Q: The target is a DUF3263 domain-containing protein from Trueperella, possibly just one domain of it. Its sequence is MTELERTILRIERGWWHLGATRDQAIRGELGMSPSKYYMLLSRMLDSERVWRADPVLVDRLRRLREGRLAERRSGEE
The binder is an 89-residue minibinder, and its starting sequence is MSEFKKKFLEAVEDLIRQEERAGNEKIADTLRELYDEVFNGEATKEKVEERFEALVSNGASYDLGLALADLHLRLSSEEGFFDENFFNQ

This is the structural model for those sequences.
């Protein structure tokens, strides 16, 4: 797992302890755009190698991502 | 249109409805623009990234941002919609 990937997981584990928004932590720690960060994170969430590094966090984030997309399937009027 | 494109647009439409229910009109408007651009075949990597940045800047929730990133990556992978090899060369 790359240093970049480790930093992203560290942000996801505890950005709220930094007293900032997640966006501010991303810019402060990585200096990247939020869109790039979320794309990297989403790719990381599909990696078994990354999952093995932190299964609890990855499972939680996978559910969060999938829960948002899955709920639209019950689209009632 | 392709089966993936249909599923992508359905996902964006549901996100629009979710944001409308939450009262997030600017976010919903930006998602509609994204929907139209993808539907019409006019979306570019740059336009989609601009829409995504606008959503985040307008206070899109984390789960929305992550869901959109997943949808964006799947669109790029499935149809070659964004020619990332050309972009990265």
């Amino acid at each position: 797992m790359t240093e970049l990937e480790r930093t992203i997981l560290r942000i996801e584990r505890g950005w709220w302890h930094l007293g900032a928004t997640r966006d501010q932590a991303i810019r402060g720690e990585l200096g990247m755009s939020p869109s790039k960060y979320y794309m990297l994170l989403s790719r990381m969430l599909d990696s078994e190698r990354v999952w093995r590094a932190d299964p609890v966090l990855v499972d939680r984030l996978r559910r969060l991502r999938e829960g948002r997309l899955a709920e639209r399937r019950s689209g009632e009027e | 249109m392709s089966e993936f494109k249909k599923k992508f647009l359905e996902a964006v439409e549901d996100l629009i409805r979710q944001e409308e229910r939450a009262g997030n009109e600017k976010i919903a408007d930006t998602l509609r623009e994204l929907y139209d651009e993808v539907f019409n075949g006019e979306a570019t990597k740059e336009k989609v990234e601009e829409r995504f940045e606008a959503l985040v800047s307008n206070g899109a929730s984390y789960d929305l941002g992550l869901a959109l990133a997943d949808l964006h990556l799947r669109l790029s992978s499935e149809e070659g919609f964004f020619d990332e090899n050309f972009f990265n060369q």
Which part of the target does the binder sit on, and how does it hold on?

A: The site is mostly helical and has two characters. One part is greasy: Y38, M39, L40, L41, L45, L61 and L64 of the target. The other is rich in positive charge, with R65, R68, R72 and R73 of the target. The binder's helix 4 runs across both. Its Y62 and L66 reach target leucines, its D63 and D70 form salt bridges with target R68 and R65, and its L73 packs on target M39. Helix 1 adds Q18 and E19, both on target R68, while helix 3 brings F52, E53 and V56 to the stretch around target P34, S35 and Y38. All of this, structures and outcomes alike, is computed; nothing here has been measured.

Q: Start with Y62S, on helix 4. What does the tyrosine do before the change?

A: Binder Y62 hydrogen-bonds to target E12 and packs on target E12, R22, Y38, L41, L61 and L64, so it is a broad contact. The Y62S mutant is predicted to be deleterious, and the starting design remains the current lead. The model no longer places the binder with confidence, so S62 has no contacts to compare. A likely reason is that serine is too small and polar to replace a large side chain among leucines.

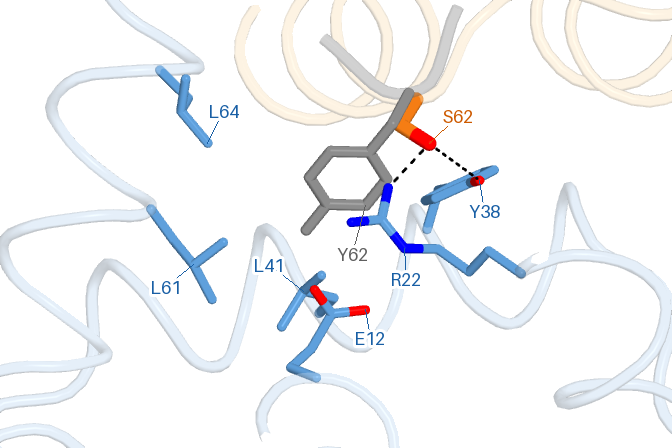
Close-up of Y62S, with the old side chain gray, the new one orange, and target residues E12, R22, Y38, L41, L61 and L64 blue. Each close-up shows one of several predicted models, with close polar atoms joined by dashes; the text follows the consensus of the predictions, so the two can differ.

Q: Next door is D63. What about D63I?

A: Binder D63 forms a salt bridge with target R68 and also packs on target L64 and R68. Replacing it with isoleucine is disfavored by the calculation, so the current lead is unchanged. Again the predicted complex loses its confident placement. Isoleucine carries no charge, so it cannot pair with the arginine, which probably accounts for at least part of the loss.

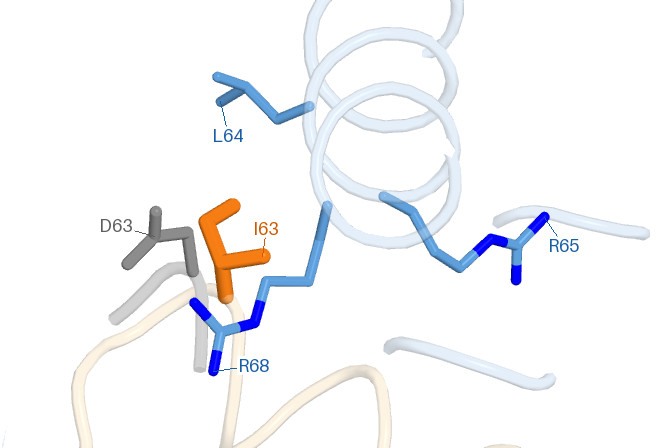
Close-up of D63I, with target residues L64, R65 and R68.

Q: There is a second acid on that helix, D70. What happens with D70A?

A: Binder D70 makes a salt bridge with target R65 and packs on it, but it also lies close to target D46, which has the same negative charge. The mutant is predicted to be neutral, and D70A is not carried forward. A70 still packs on target R65. Losing the salt bridge may be offset by relief from the nearby like charge.

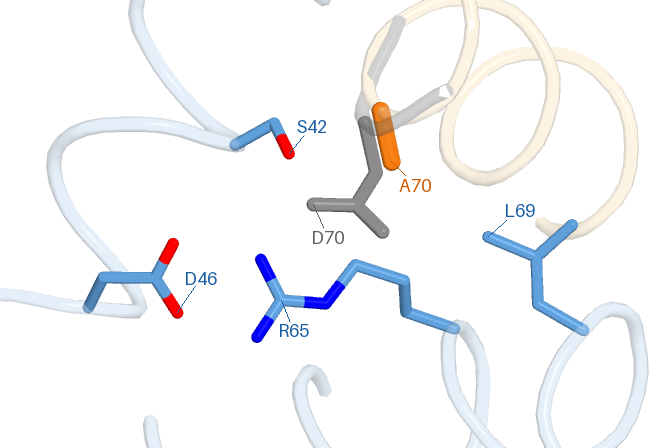
Close-up of D70A, with target residues S42, D46, R65 and L69.

Q: Now helix 5, near the end of the chain: F86W. Does F86 touch the target?

A: Not steadily. The F86W mutant is nonetheless superior by the score, and it becomes the current lead. W86 now packs on target M39, and the neighboring binder residue F87 gains packing on target L40 and R43. In exchange, binder F52 gives up its packing on target S35 and Y38. Tryptophan's larger aromatic surface suits a greasy methionine, which plausibly explains the gain.

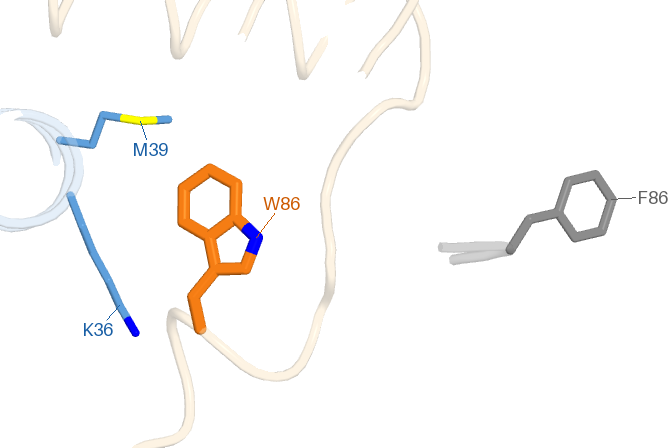
Close-up of F86W, with target residues K36 and M39.

Q: With W86 in place, take three mutations together: L64Y/A69R/F87L. What do the old residues do?

A: Binder L64 packs on target R68, A69 on target Y38 and M39, and F87 on target L40 and R43. The triple mutant is predicted to be strongly deleterious, and the current lead stays as it was. No reliable placement survives, so there are no new contacts to read. Putting a large, charged arginine where a small alanine meets greasy residues could well hurt, but the three changes cannot be separated here.

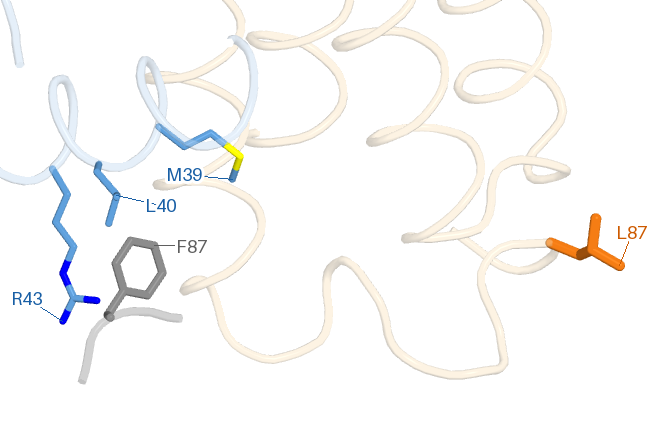
Close-up of F87L from the triple mutant, with target residues M39, L40 and R43.

Q: Another triple: L15M/E53V/F87Q, spread over helices 1, 3 and 5.

A: In the current lead, binder L15 packs on target R68, E53 on target S35, and F87 on target L40 and R43. This mutant is inferior by the score and is dropped. M15 and V53 keep only marginal contact, with target R68 and L69 and with target S35 respectively, and Q87 has no steady contact at all. Binder F52 regains packing on target S35, and Y62 gains target L41, without rescuing the design. Exchanging aromatic F87 for polar glutamine is one plausible cost, though the blame cannot be assigned to any single change.

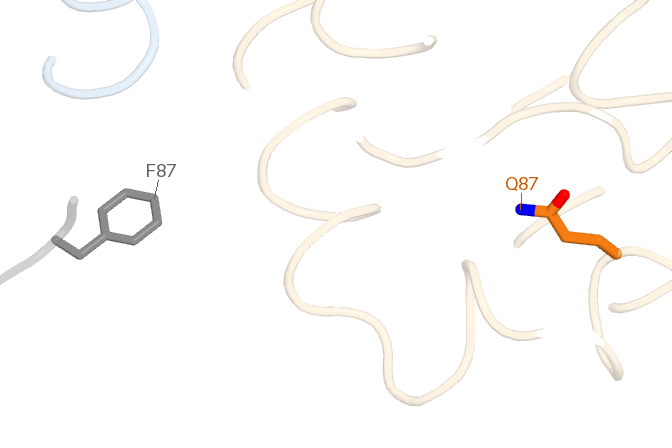
Close-up of F87Q from the triple mutant, with no target residue near enough to be drawn.

Q: What about A11P, a proline placed in helix 1?

A: Binder A11 only grazes target L69. The calculation finds the change neutral, and the current lead keeps its alanine. P11 grazes the same target leucine, so the interface is essentially the same. Proline often disturbs helices, but no such penalty shows up in this prediction.

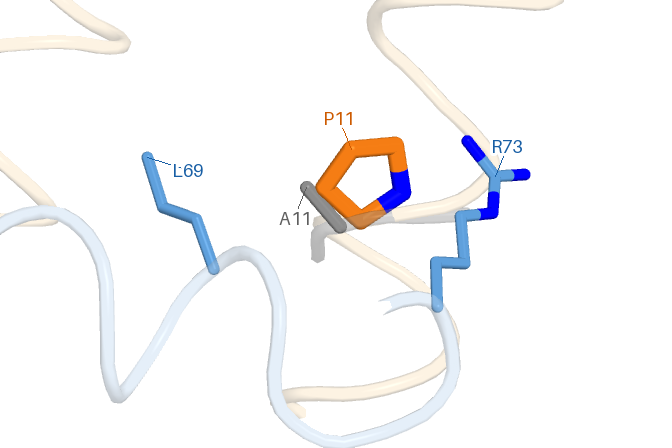
Close-up of A11P, with target residues L69 and R73.

Q: Back to helix 3, with E53L alone. What is E53 doing?

A: It packs on target S35 in the current lead; in the starting design it also hydrogen-bonds to target S33 and S35. The E53L mutant is strongly disfavored by the calculation, so E53 stays. The confident placement is gone. Leucine can neither hydrogen-bond through its side chain nor carry a charge, a likely handicap beside polar serines, although the size of the drop is more than the contacts alone explain.

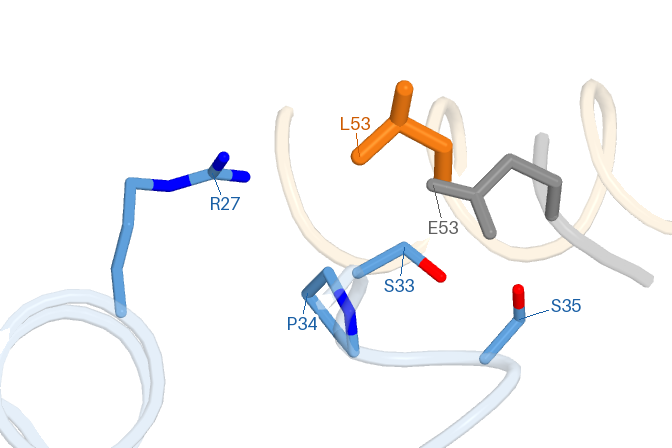
Close-up of E53L, with target residues R27, S33, P34 and S35.

Q: On helix 4, A67 is small. What does A67W do?

A: Binder A67 packs on target R68 and L69, in the middle of the helix that faces the target. The tryptophan mutant is predicted to be severely deleterious, and the current lead is retained. The model finds no trustworthy arrangement for it. The most likely reason is size: a bulky ring system has to fit where only a methyl group sat.

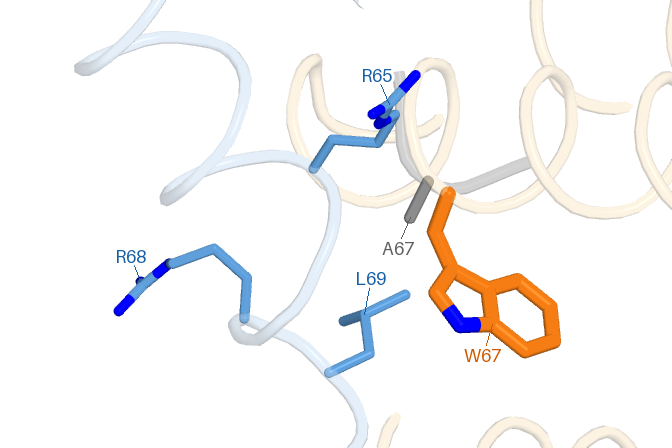
Close-up of A67W, with target residues R65, R68 and L69.

Q: And F52M on helix 3, given that F52 lost its contacts when W86 came in?

A: Right, binder F52 has no steady target contact in the current lead. Even so, F52M is predicted to be deleterious, and the phenylalanine stays. M52 actually packs on target S35 and M39, and binder Y62 gains packing on target L41. The contacts therefore do not explain the result, which is a reminder that more contacts need not mean a better prediction.

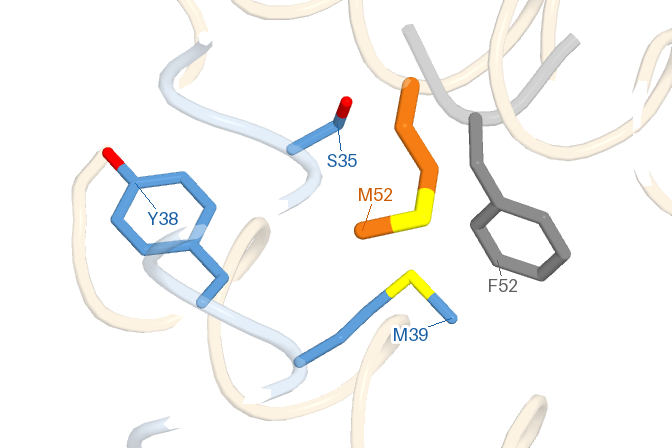
Close-up of F52M, with target residues S35, Y38 and M39.

Q: Here is a set along the arginine-rich side: L15F/Q18R/D70N.

A: Binder L15 packs on target R68, and Q18 hydrogen-bonds to both the side chain and the backbone of that same arginine. D70 has its salt bridge with target R65, packs on target R65 and L69, and sits near the like charge of target D46. Together the three mutations are strongly deleterious by the prediction, and none is kept. The pose becomes uncertain. Q18R adds positive charge beside a target arginine, and repulsion there is a reasonable suspect, but the set does not isolate it.

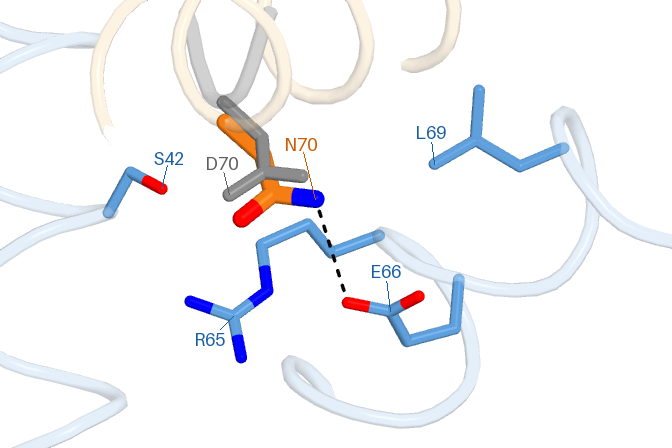
Close-up of D70N from the triple mutant, with target residues S42, R65, E66 and L69.

Q: Now D14N/E53D/Y62L. What are the starting contacts?

A: Binder D14, on helix 1, sits near target E71, which has the same charge. E53 packs on target S35. Y62 hydrogen-bonds to target E12 and packs on target E12, R22, Y38, L61 and L64. The combined mutant is inferior by the score, so the current lead still stands. N14 has no steady contact, D53 hydrogen-bonds to the side chain and backbone of target S35, and L62 packs on target R22, Y38 and L64. Binder F52 regains target S35 and Y38, while L66 loses target S42. Leucine cannot replace the tyrosine's hydrogen bond to target E12, which may contribute, but the three effects are not separated.

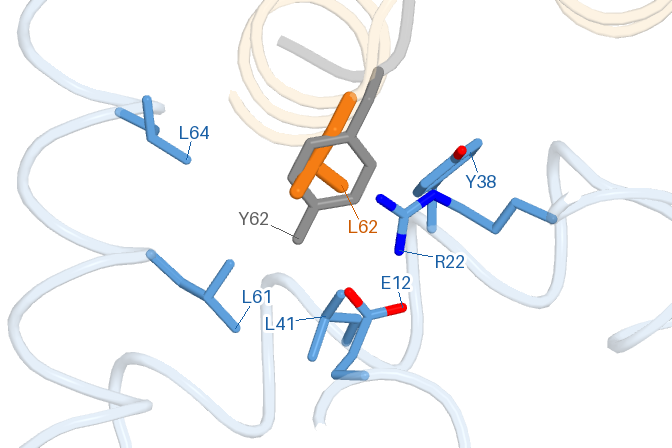
Close-up of Y62L from the triple mutant, with target residues E12, R22, Y38, L41, L61 and L64.

Q: Try L66W/R74M/F87Q. Which of these residues matter at the interface?

A: Binder L66 is the central one, packing on target L41, S42, L45, L61 and R65. F87 packs on target L40 and R43, while R74 has no steady contact. The triple mutant is strongly disfavored by the calculation and is set aside. Its placement is not confident. Tryptophan may simply be too big for the space leucine fills at 66, though F87Q could share the blame.

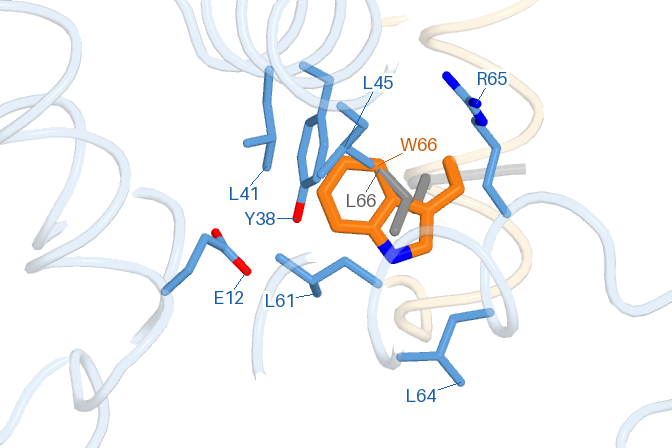
Close-up of L66W from the triple mutant, with target residues E12, Y38, L41, L45, L61, L64 and R65.

Q: D14N and Y62L return, this time with G65F: the mutant D14N/Y62L/G65F. What does G65 touch?

A: Binder G65, on helix 4, barely reaches target Y38. D14 is still near the like charge of target E71, and Y62 still has its hydrogen bond to target E12 and its broad packing. This mutant is predicted to be strongly beneficial, and all three mutations join W86 in the current lead. F65 packs on target Y38, and L62 on target R22, Y38 and L64. N14 hydrogen-bonds to the backbone of target E71 and packs on target R73. Elsewhere, binder Q18 gains target E71 and F52 gains target P34 and S35, while L66 loses target S42. An added aromatic ring against target Y38 is a plausible help, as is removing the like charge at 14. Since D14N and Y62L also appeared in a losing set, the benefit belongs to the combination.

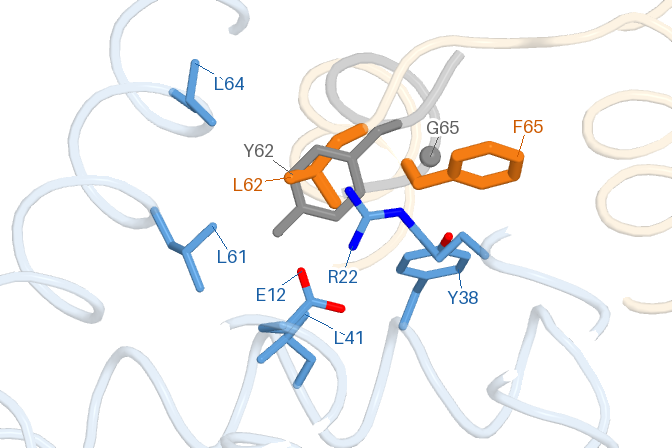
Close-up of Y62L and G65F from the triple mutant, with target residues E12, R22, Y38, L41, L61 and L64.

Q: From this new lead, what does E49D do on helix 3?

A: Binder E49 makes only slight contact with target S35. The mutant is predicted to be neutral, and E49 is kept. D49 does form a hydrogen bond with target S35, but one extra polar contact at the rim seems to add little.

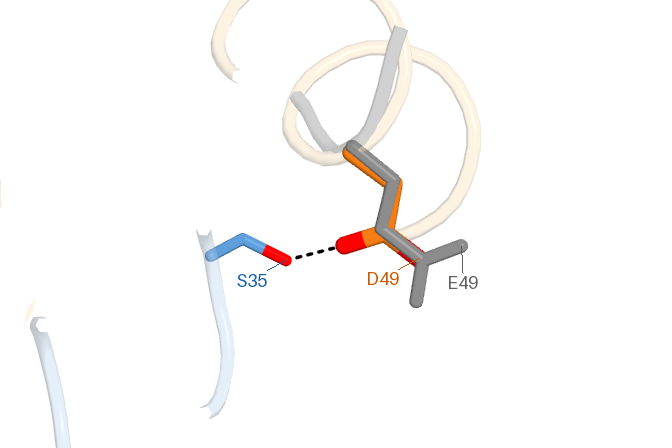
Close-up of E49D, with target residue S35.

Q: And E84L on helix 5?

A: Binder E84 has a salt bridge with target R43. Removing it might look costly, yet the calculation rates the mutant neutral, and E84 remains in the current lead. L84 only brushes target R43, and binder F87 loses its packing on that arginine too. This salt bridge apparently contributes little to the prediction.

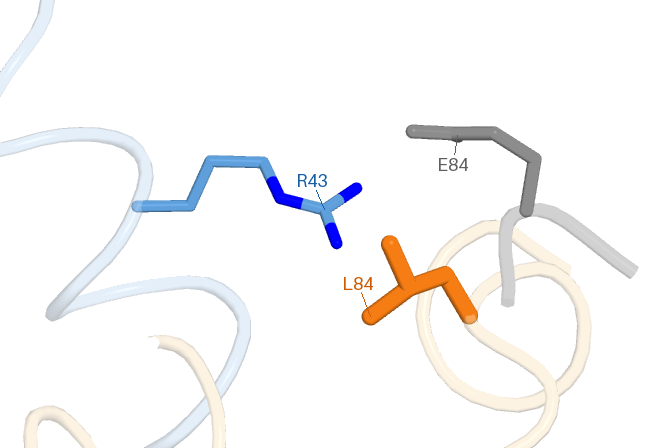
Close-up of E84L, with target residue R43.

Q: Consider N40D/E49D/Q89N together.

A: Binder N40, on helix 2, has no steady contact, E49 barely meets target S35, and Q89, in the end loop, makes a hydrogen bond from its backbone to target K36. The score hardly separates this mutant from the current lead, so it counts as neutral and is not adopted. D40 still has no steady contact, D49 hydrogen-bonds to target S35, and N89 keeps only a faint touch on target K36. Binder N14 also gains packing on target R72. The small gains and losses may cancel.

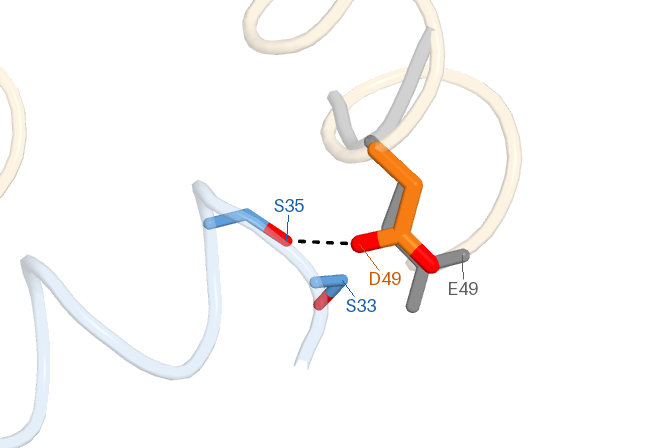
Close-up of E49D from the triple mutant, with target residues S33 and S35.

Q: What if position 49 loses its charge, as in E49V?

A: The glutamate starts from the same slight contact with target S35. E49V is also predicted to be neutral, leaving the current lead unchanged. V49 lightly touches target S33 and S35. With so little contact before or after, the side chain at this spot probably has little influence.

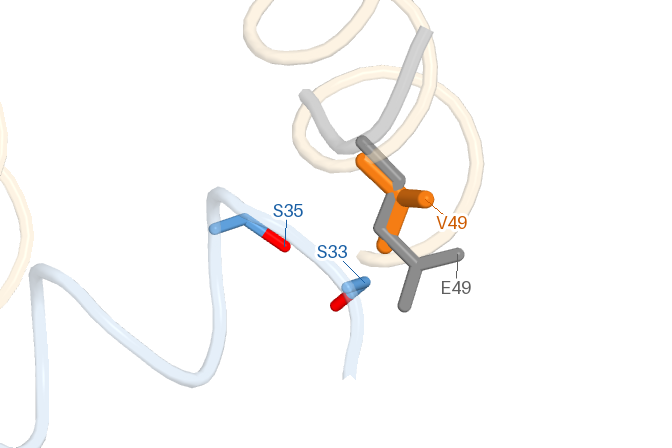
Close-up of E49V, with target residues S33 and S35.

Q: Finally, L66F on helix 4, by itself.

A: In the current lead, binder L66 packs on target L41, L61 and R65. The phenylalanine mutant is strongly deleterious by the prediction, and the leucine stays. The model gives no confident placement. Both residues are greasy, so polarity is not the issue; the difference in size and shape is the likelier cause.

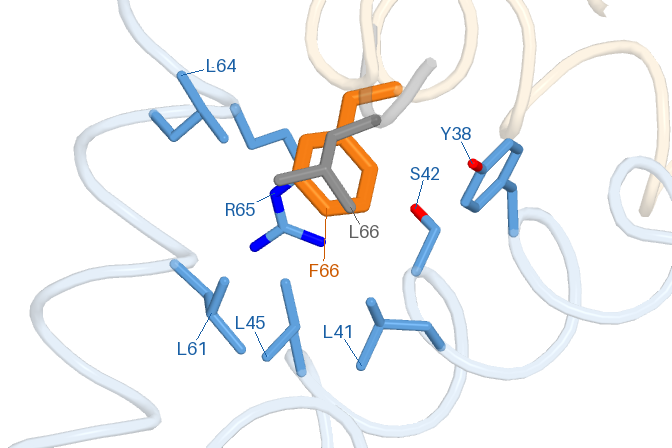
Close-up of L66F, with target residues Y38, L41, S42, L45, L61, L64 and R65.

Q: Which design stands at the end?

A: The best is the starting design with D14N/Y62L/G65F/F86W, predicted to be far superior to the start. Its sequence is MSEFKKKFLEAVENLIRQEERAGNEKIADTLRELYDEVFNGEATKEKVEERFEALVSNGASLDLFLALADLHLRLSSEEGFFDENWFNQ

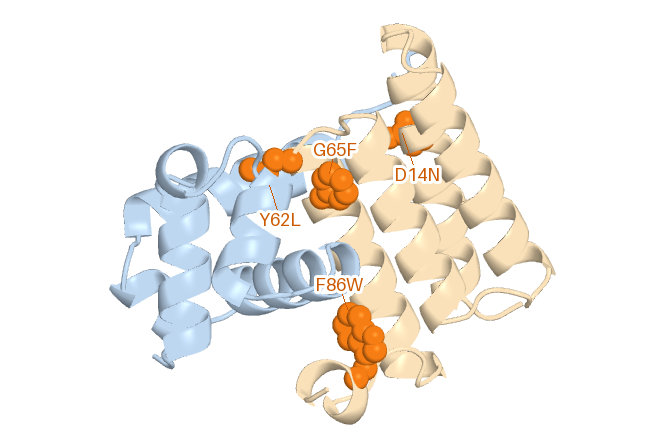
The whole final complex, with the target pale blue, the binder pale orange, and the side chains that differ from the start shown as orange spheres.

Q: So what does this target want from a binder?

A: The predictions favor a helix like the binder's helix 4, laid across the target's leucines and arginines with a close fit. Position 66 wants leucine: phenylalanine alone is strongly disfavored, and tryptophan fails within a set. Position 67 wants something small, since tryptophan there is heavily penalized. Position 62 needs greasy bulk rather than a small polar group; leucine works in the winning combination, while serine fails. Phenylalanine at 65, facing target Y38, belongs to that same combination, so its own share is unknown.

Charge matters, but unevenly. An acid at 63, paired with target R68, is favored over isoleucine. The acids at 70 and 84 also pair with target arginines, yet each can be replaced by a neutral residue at little predicted cost, at least in the design where it was tried. Near target E71, asparagine at 14 avoids a like charge, though its value is shown only in company.

At the other edge, tryptophan at 86 against target M39 is the one gain traced to a single mutation. Keep phenylalanine at 52, even though its contacts do not explain why, and glutamate at 53, where leucine is strongly disfavored. Position 49 tolerates aspartate or valine, so it offers little to gain. Above all, avoid oversized side chains at tight central positions, and do not judge a mutation by its contacts alone.